User: The target is large ribosomal subunit protein bL9: MDVILKTDIKGLGYKNDLVTVKSGYGRNYLIPQGFAVLATTSNKRILEENIKQAAHKAEKIKTEAEELAAKIEGIKLEIKAKIGDSGKIFGKVTTLQISDALAEKGVEVDRKKIAISSPVTGAGEYVAEVDLHREVKTEVKFEVVAE
The starting design is a 67-residue minibinder: DAAVRRLLAGFRRRFDRAMEDGNEAPNEPDFWGFAERQAPDDSLHDRAIPELLRLWRELSAEARRRQ

Here is the predicted structure of the unmutated complex.
């Protein structure tokens, strides 16, 4: 079935994307949750009109995402973790920890927009990808240090 | 249904791996994402969802009791 996304969904698409999904996914989850609407002729026309009317707002949103990316590129986060005698981490570094650390630096990013680029195995320097906008992707550097 | 049983086995392995690794139990978005990616068509997806949902609920309840 074809649906129009009302919000960004990781692994599927961005808000206002027209995507094809299995009918059970659309009917039992996406639509009831308000995350998508059925891509009827009426809803496609509404989408087109909304995009047209929001053209200036869309540029502002992209510019705001670019400004946020610039702030993030200037930041290096410090994540404290328990490190064993072997130099290996106990537990995992999570996207929530990265989101919280960004918030402490004054940058609000939903953890669903963050992905750790490589496995964190011990102390060291790492990067996380931050997906701020369809056209704006950036990385945040973080250092894992012993508590 | 062999195809459905394969999906159930795959989901159980994913759930068990997450718990063994000390990660959070798969949540509802993770369940729907698994079903969307792993079922090749609507027919298998529709047949598997009731069984996957029951399995997910059962595994989630077990995980809560262990905590």
């Amino acid at each position: 079935m074809d649906v129009i996304l009302k919000t960004d969904i990781k692994g599927l698409g961005y808000k206002n994307d027209l995507v094809t999904v299995k009918s059970g996914y659309g009917r039992n989850y996406l639509i009831p949750q308000g995350f998508a609407v059925l891509a009827t002729t009426s809803n496609k026309r509404i989408l087109e009109e909304n995009i047209k009317q929001a053209a200036h707002k869309a540029e502002k949103i992209k510019t705001e995402a670019e400004e946020l990316a610039a702030k993030i590129e200037g930041i290096k986060l410090e994540i404290k973790a328990k490190i064993g005698d072997s130099g290996k981490i106990f537990g995992k570094v999570t996207t929530l920890q990265i989101s919280d650390a960004l918030a402490e630096k004054g940058v609000e990013v939903d953890r669903k927009k963050i992905a750790i680029s490589s496995p964190v195995t011990g102390a060291g320097e790492y990067v996380a990808e931050v997906d701020l906008h369809r056209e704006v992707k950036t990385e945040v550097k973080f250092e894992v240090v012993a508590e | 249904d062999a195809a459905v049983r394969r999906l159930l086995a795959g989901f159980r392995r994913r759930f068990d791996r997450a718990m063994e690794d000390g990660n959070e139990a798969p949540n509802e978005p993770d369940f729907w994402g698994f079903a969307e990616r792993q079922a090749p068509d609507d027919s298998l997806h529709d047949r598997a969802i009731p069984e996957l949902l029951r399995l997910w609920r059962e595994l989630s309840a077990e995980a809560r009791r262990r905590q």
How does it sit on the target?

Model: The binder's second helix supplies much of the interface. Its E28 rests against target Y29, W32 against target Y25, N28 and Y29, and E36 against target V21, K22 and Y25. Binder E36 and A39 hydrogen-bond with target K22. From the third helix, D42 hydrogen-bonds with target S23, and H45 lies against target K22, G24 and Y25. Binder loop residue N23 meets target K92.

All structures and all effects on binding described here are computed rather than measured.

User: What does G33A do in the binder's second helix?

Model: It is predicted to be harmless. Neither glycine nor alanine keeps a steady contact with the target here, and alanine's greater preference for helices brings no evident benefit. The starting design remains the reference, the best so far and the basis for further swaps.

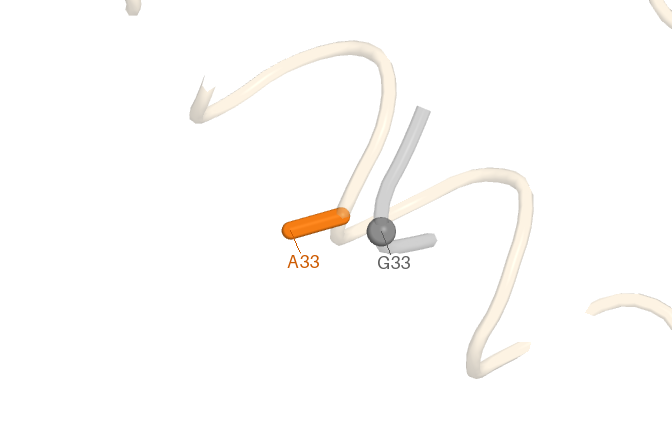
G33A, with no target residue near enough to draw; close-ups show the old side chain in gray, the new one in orange and target residues in blue. These views use one predicted model apiece and draw its polar contacts as dashes; the text goes by what most predictions agree on, which may be fewer bonds.

User: What about D21L and E36N together?

Model: The pair is predicted to boost binding, and this design becomes the reference. In the first helix, D21 only grazes target K92, whereas L21 settles against target S118 and P119. N36 keeps the hydrogen bonds with target K22 and the contacts with V21 and Y25, though it loses the packing against K22. Leucine plausibly suits the nonpolar proline ring, but neither swap can be credited alone.

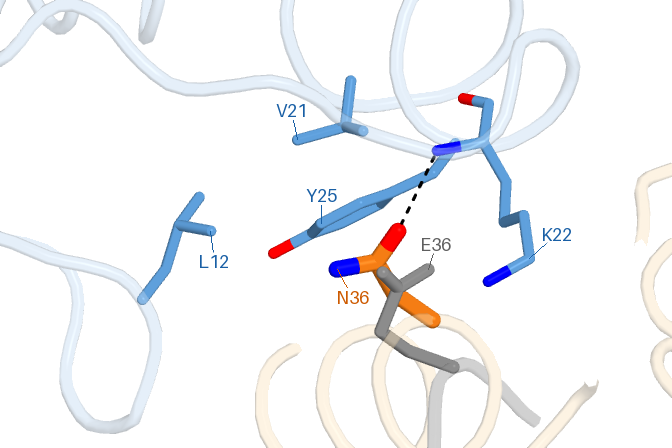
E36N with target L12, V21, K22 and Y25.

User: And N27D, in the binder's loop?

Model: By the model, this design is about as likely to bind, so the reference stands. N27 has no lasting target contact, while D27 forms a salt bridge with target K112. Exposed charge pairs often yield little because water already solvates both partners, which may apply here.

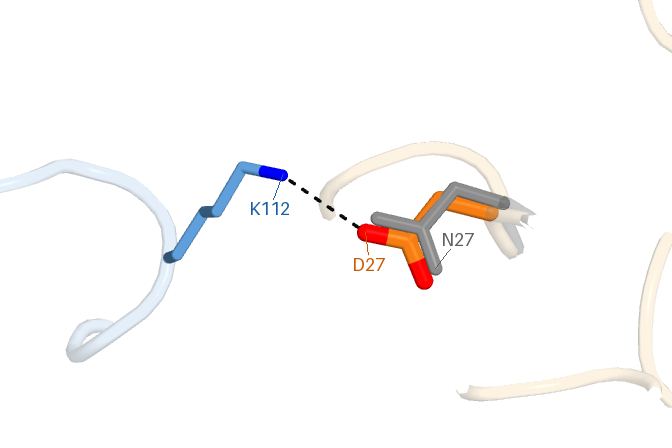
N27D with target K112.

User: How does M19I fare in the first helix?

Model: It is predicted to leave binding about the same and is not kept. Methionine and isoleucine both just brush target K92.

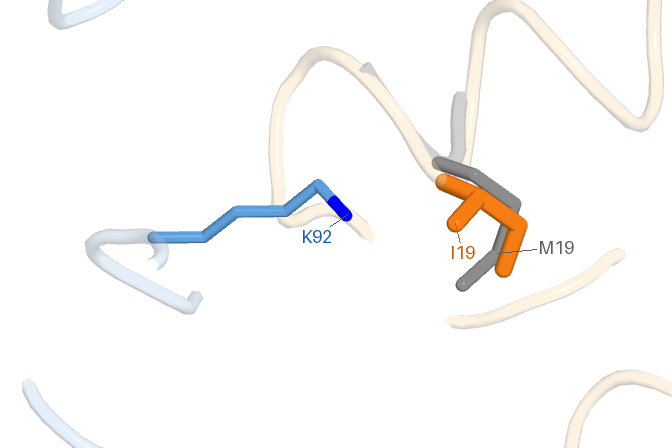
M19I beside target K92.

User: And M19L at the same position?

Model: This swap is predicted to be helpful and joins the reference. Leucine also only brushes target K92, but binder E24 gains a salt bridge with target K112. The direct contacts don't distinguish the three side chains. Leucine may support the helix best, being less flexible than methionine and lacking isoleucine's branch next to the backbone.

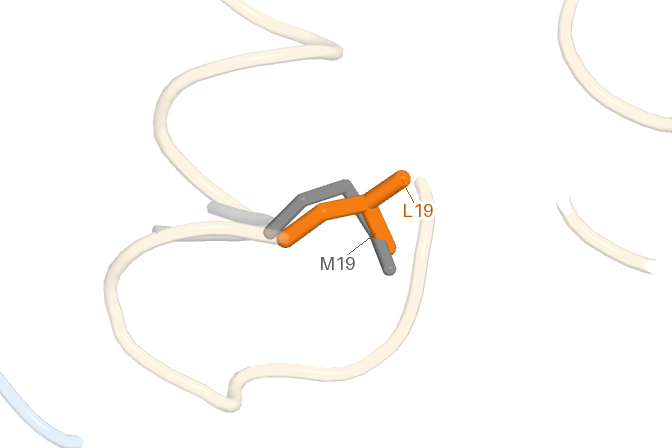
M19L, with no target residue close enough to show.

User: What happens with L21P plus D41E?

Model: Together they are predicted to diminish binding, and both are dropped. Binder L21's packing against target S118 and P119 gives way to glancing contacts with target I89, G91 and V120. Binder G22 loses its backbone hydrogen bond with target T95, and binder N23 its packing against target A115 and I116. At binder position 41, either acid merely skims target K22. Proline may distort the first helix and adjoining loop, though this design doesn't isolate it.

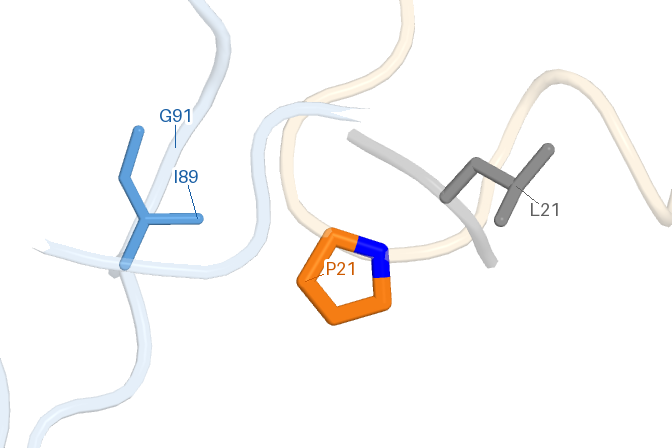
L21P with target I89 and G91, the old binder overlaid on the new pose.

User: What does G33A do on the current reference?

Model: Again it is predicted to be harmless, and glycine stays. Binder G33 now grazes target Y25, while A33 sits against target G11. That added contact seems too small to matter.

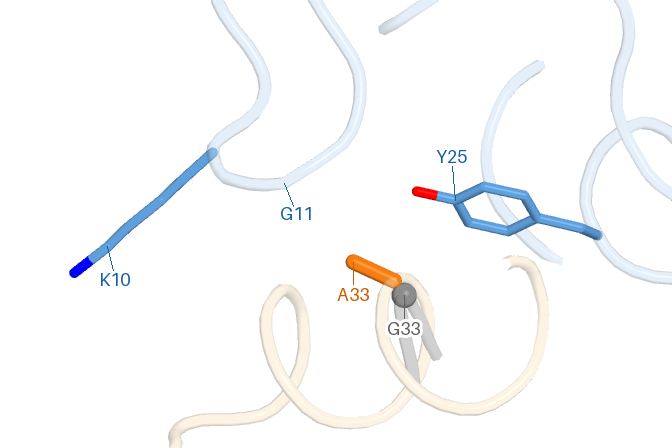
G33A with target K10, G11 and Y25.

User: How about N23Q in the binder's loop?

Model: Predicted binding is about unchanged, so the reference keeps N23. The asparagine lies against target A115 and I116 and hydrogen-bonds to the I116 backbone. The longer glutamine only lightly touches target T95, R111 and A115, and binder E24 loses its bridge to target K112. The contacts don't explain why these losses are tolerated.

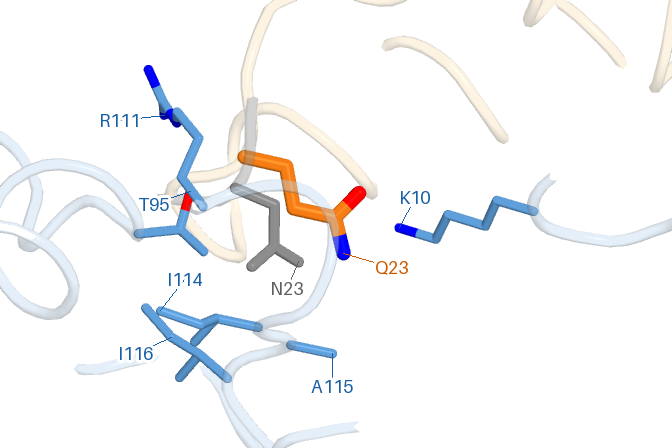
N23Q among target K10, T95, R111, I114, A115 and I116.

User: And its neighbor, G22P?

Model: That design is less likely to bind, by the model, and is set aside. Binder G22 makes a backbone-to-backbone hydrogen bond with target T95, whereas P22 just grazes target V93 and T94. Binder N23 loses its packing against target A115, and binder E24 trades its bridge with target K112 for one with R111 and a contact with T94. Proline has no amide hydrogen and restricts the backbone, so it probably cannot reproduce glycine's fit.

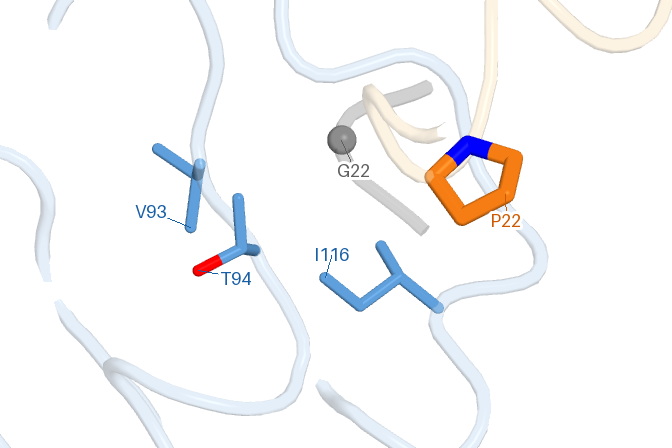
G22P with target V93, T94 and I116.

User: What does L21F do?

Model: It is predicted to be harmful, so leucine stays. Both side chains rest against target S118 and P119, leaving the difference unexplained by contacts alone. A rigid aromatic ring may fit this spot less comfortably.

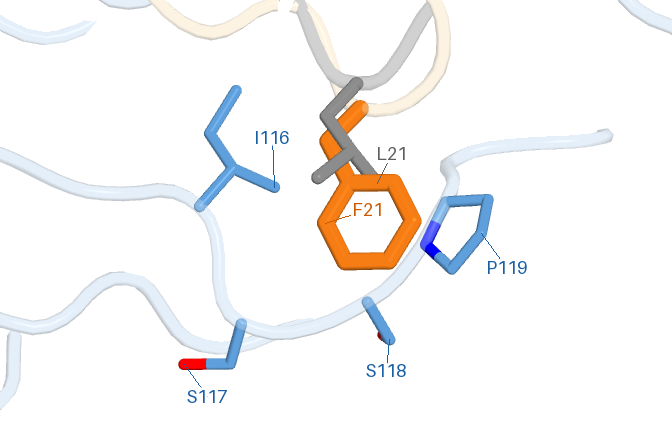
L21F with target I116, S117, S118 and P119.

User: What about R14E in the first helix?

Model: The charge reversal is predicted to boost binding and is carried forward. Neither residue has a steady target contact, and binder E24 even loses its bridge to target K112, so the contacts offer no explanation. One possibility is that a more negative binder suits a site rich in lysine and arginine.

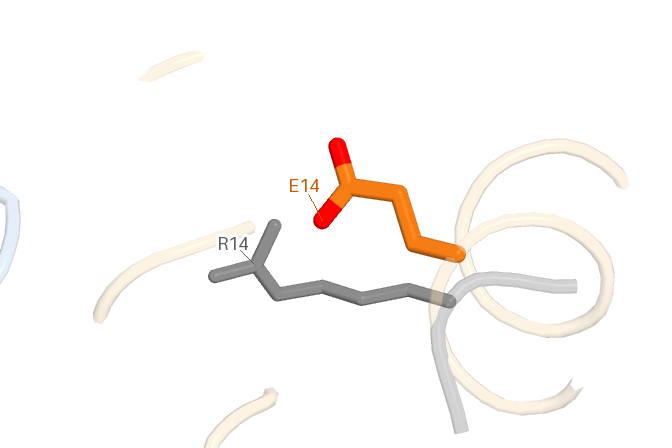
R14E, with no target residue within drawing range.

User: And L21Y combined with D41N?

Model: By the model, this design is less likely to bind, and neither swap is kept. Binder Y21 retains leucine's contacts with target S118 and P119 and adds S117. Binder N41, like D41, hardly reaches target K22. The result echoes L21F and suggests a poor fit for aromatic rings, but the lost negative charge could also contribute.

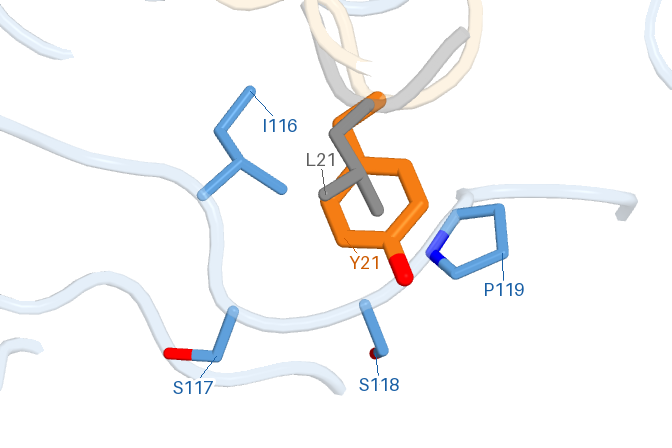
L21Y with target I116, S117, S118 and P119.

User: How does F31V fare in the second helix?

Model: It is predicted to be helpful, making this design the reference. Neither side chain holds a contact with the target, although binder E24 regains its bridge to target K112. The effect is presumably indirect, perhaps through how the binder's helices settle around a smaller side chain.

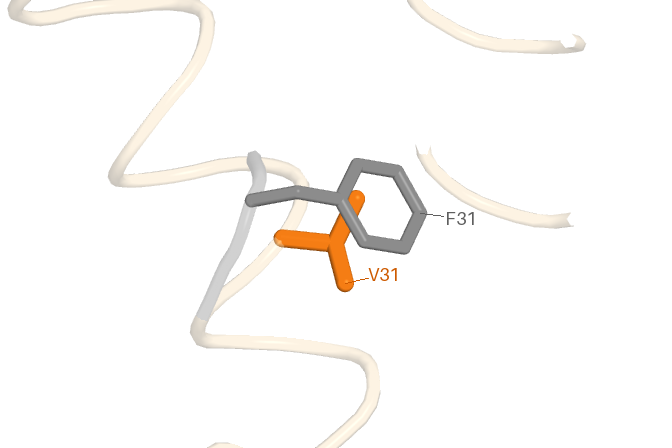
F31V, with no target residue near enough to appear.

User: What about A39E, in the loop after that helix?

Model: This swap is predicted to diminish binding, so alanine stays. The backbone of binder A39 hydrogen-bonds to target K22. E39 only brushes that lysine, and the backbone of binder Q38 bonds to it instead. No salt bridge forms despite the opposite charges, and the larger side chain may shift the loop unfavorably.

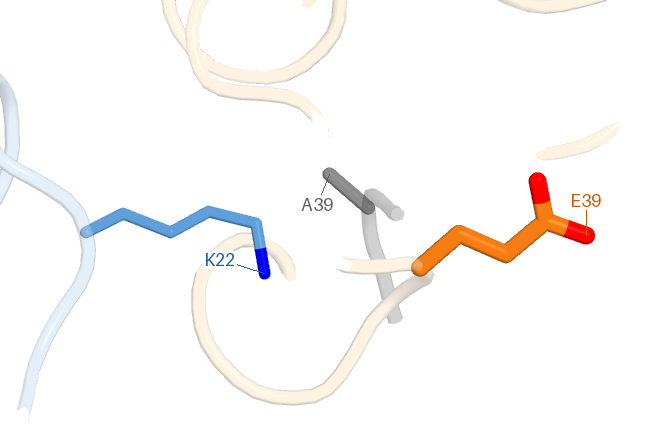
A39E beside target K22.

User: What does E24Q do?

Model: It is predicted to be harmless, and the reference is unchanged. Binder E24 leans on target R111 and forms a salt bridge with K112, while neutral Q24 lies against both. The charge appears dispensable here.

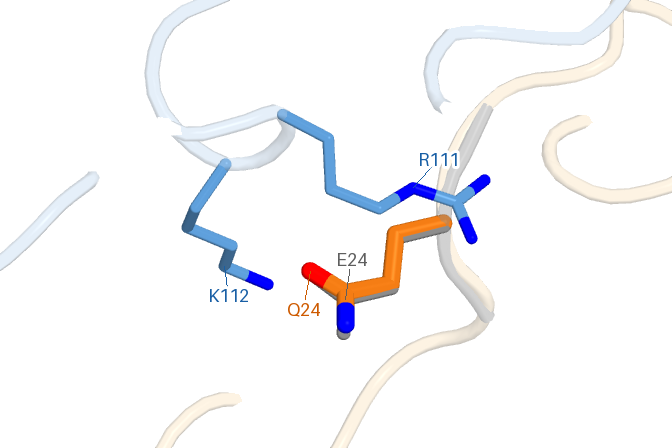
E24Q with target R111 and K112.

User: And D42N in the third helix?

Model: The design is about as likely to bind, by the model, so D42 stays. Both residues hydrogen-bond to the backbone and side chain of target S23, suggesting that this contact needs a polar group but no charge.

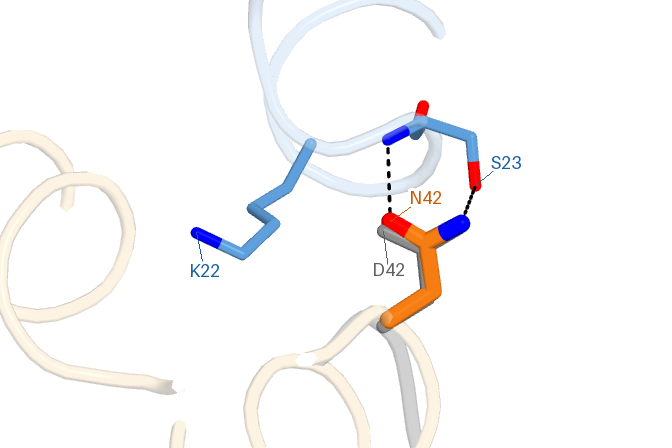
D42N with target K22 and S23.

User: Which design ranks best overall?

Model: The one carrying R14E, M19L, D21L, F31V and E36N. By the model, it is far more likely to bind than the start, and its interface is predicted with confidence.

Its sequence is: DAAVRRLLAGFRREFDRALELGNEAPNEPDVWGFANRQAPDDSLHDRAIPELLRLWRELSAEARRRQ

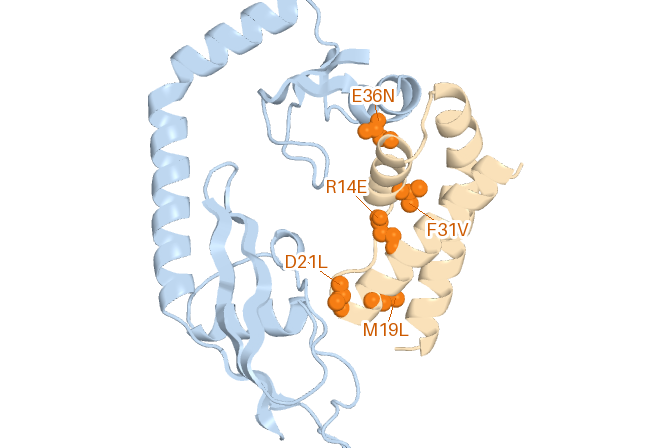
The whole final complex, with the target in pale blue, the binder in pale orange and side chains that differ from the start as orange spheres.

User: What does this target want from a binder?

Model: The predictions favor a binder that covers two patches. On the first, binder P29, W32, N36 and H45 gather around target Y25 and Y29, offering mostly ring-shaped side chains, although only position 36 is varied here. Binder N36 and A39 hydrogen-bond with target K22. Alanine is favored over glutamate at binder position 39, while aspartate or asparagine at 42 serves target S23.

On the second patch, the predictions favor binder L21 against target S118 and P119, and binder G22 against the backbone of target T95. Binder positions 23 and 24 each tolerate glutamine, and salt bridges to target K112 don't reliably track predicted binding. Binder E14, L19 and V31 are favored despite little or no direct contact.

The choices to avoid, by the model, are proline at binder position 22, phenylalanine at 21 and glutamate at 39. Proline and tyrosine at 21 also look unfavorable, though each appears only alongside another swap.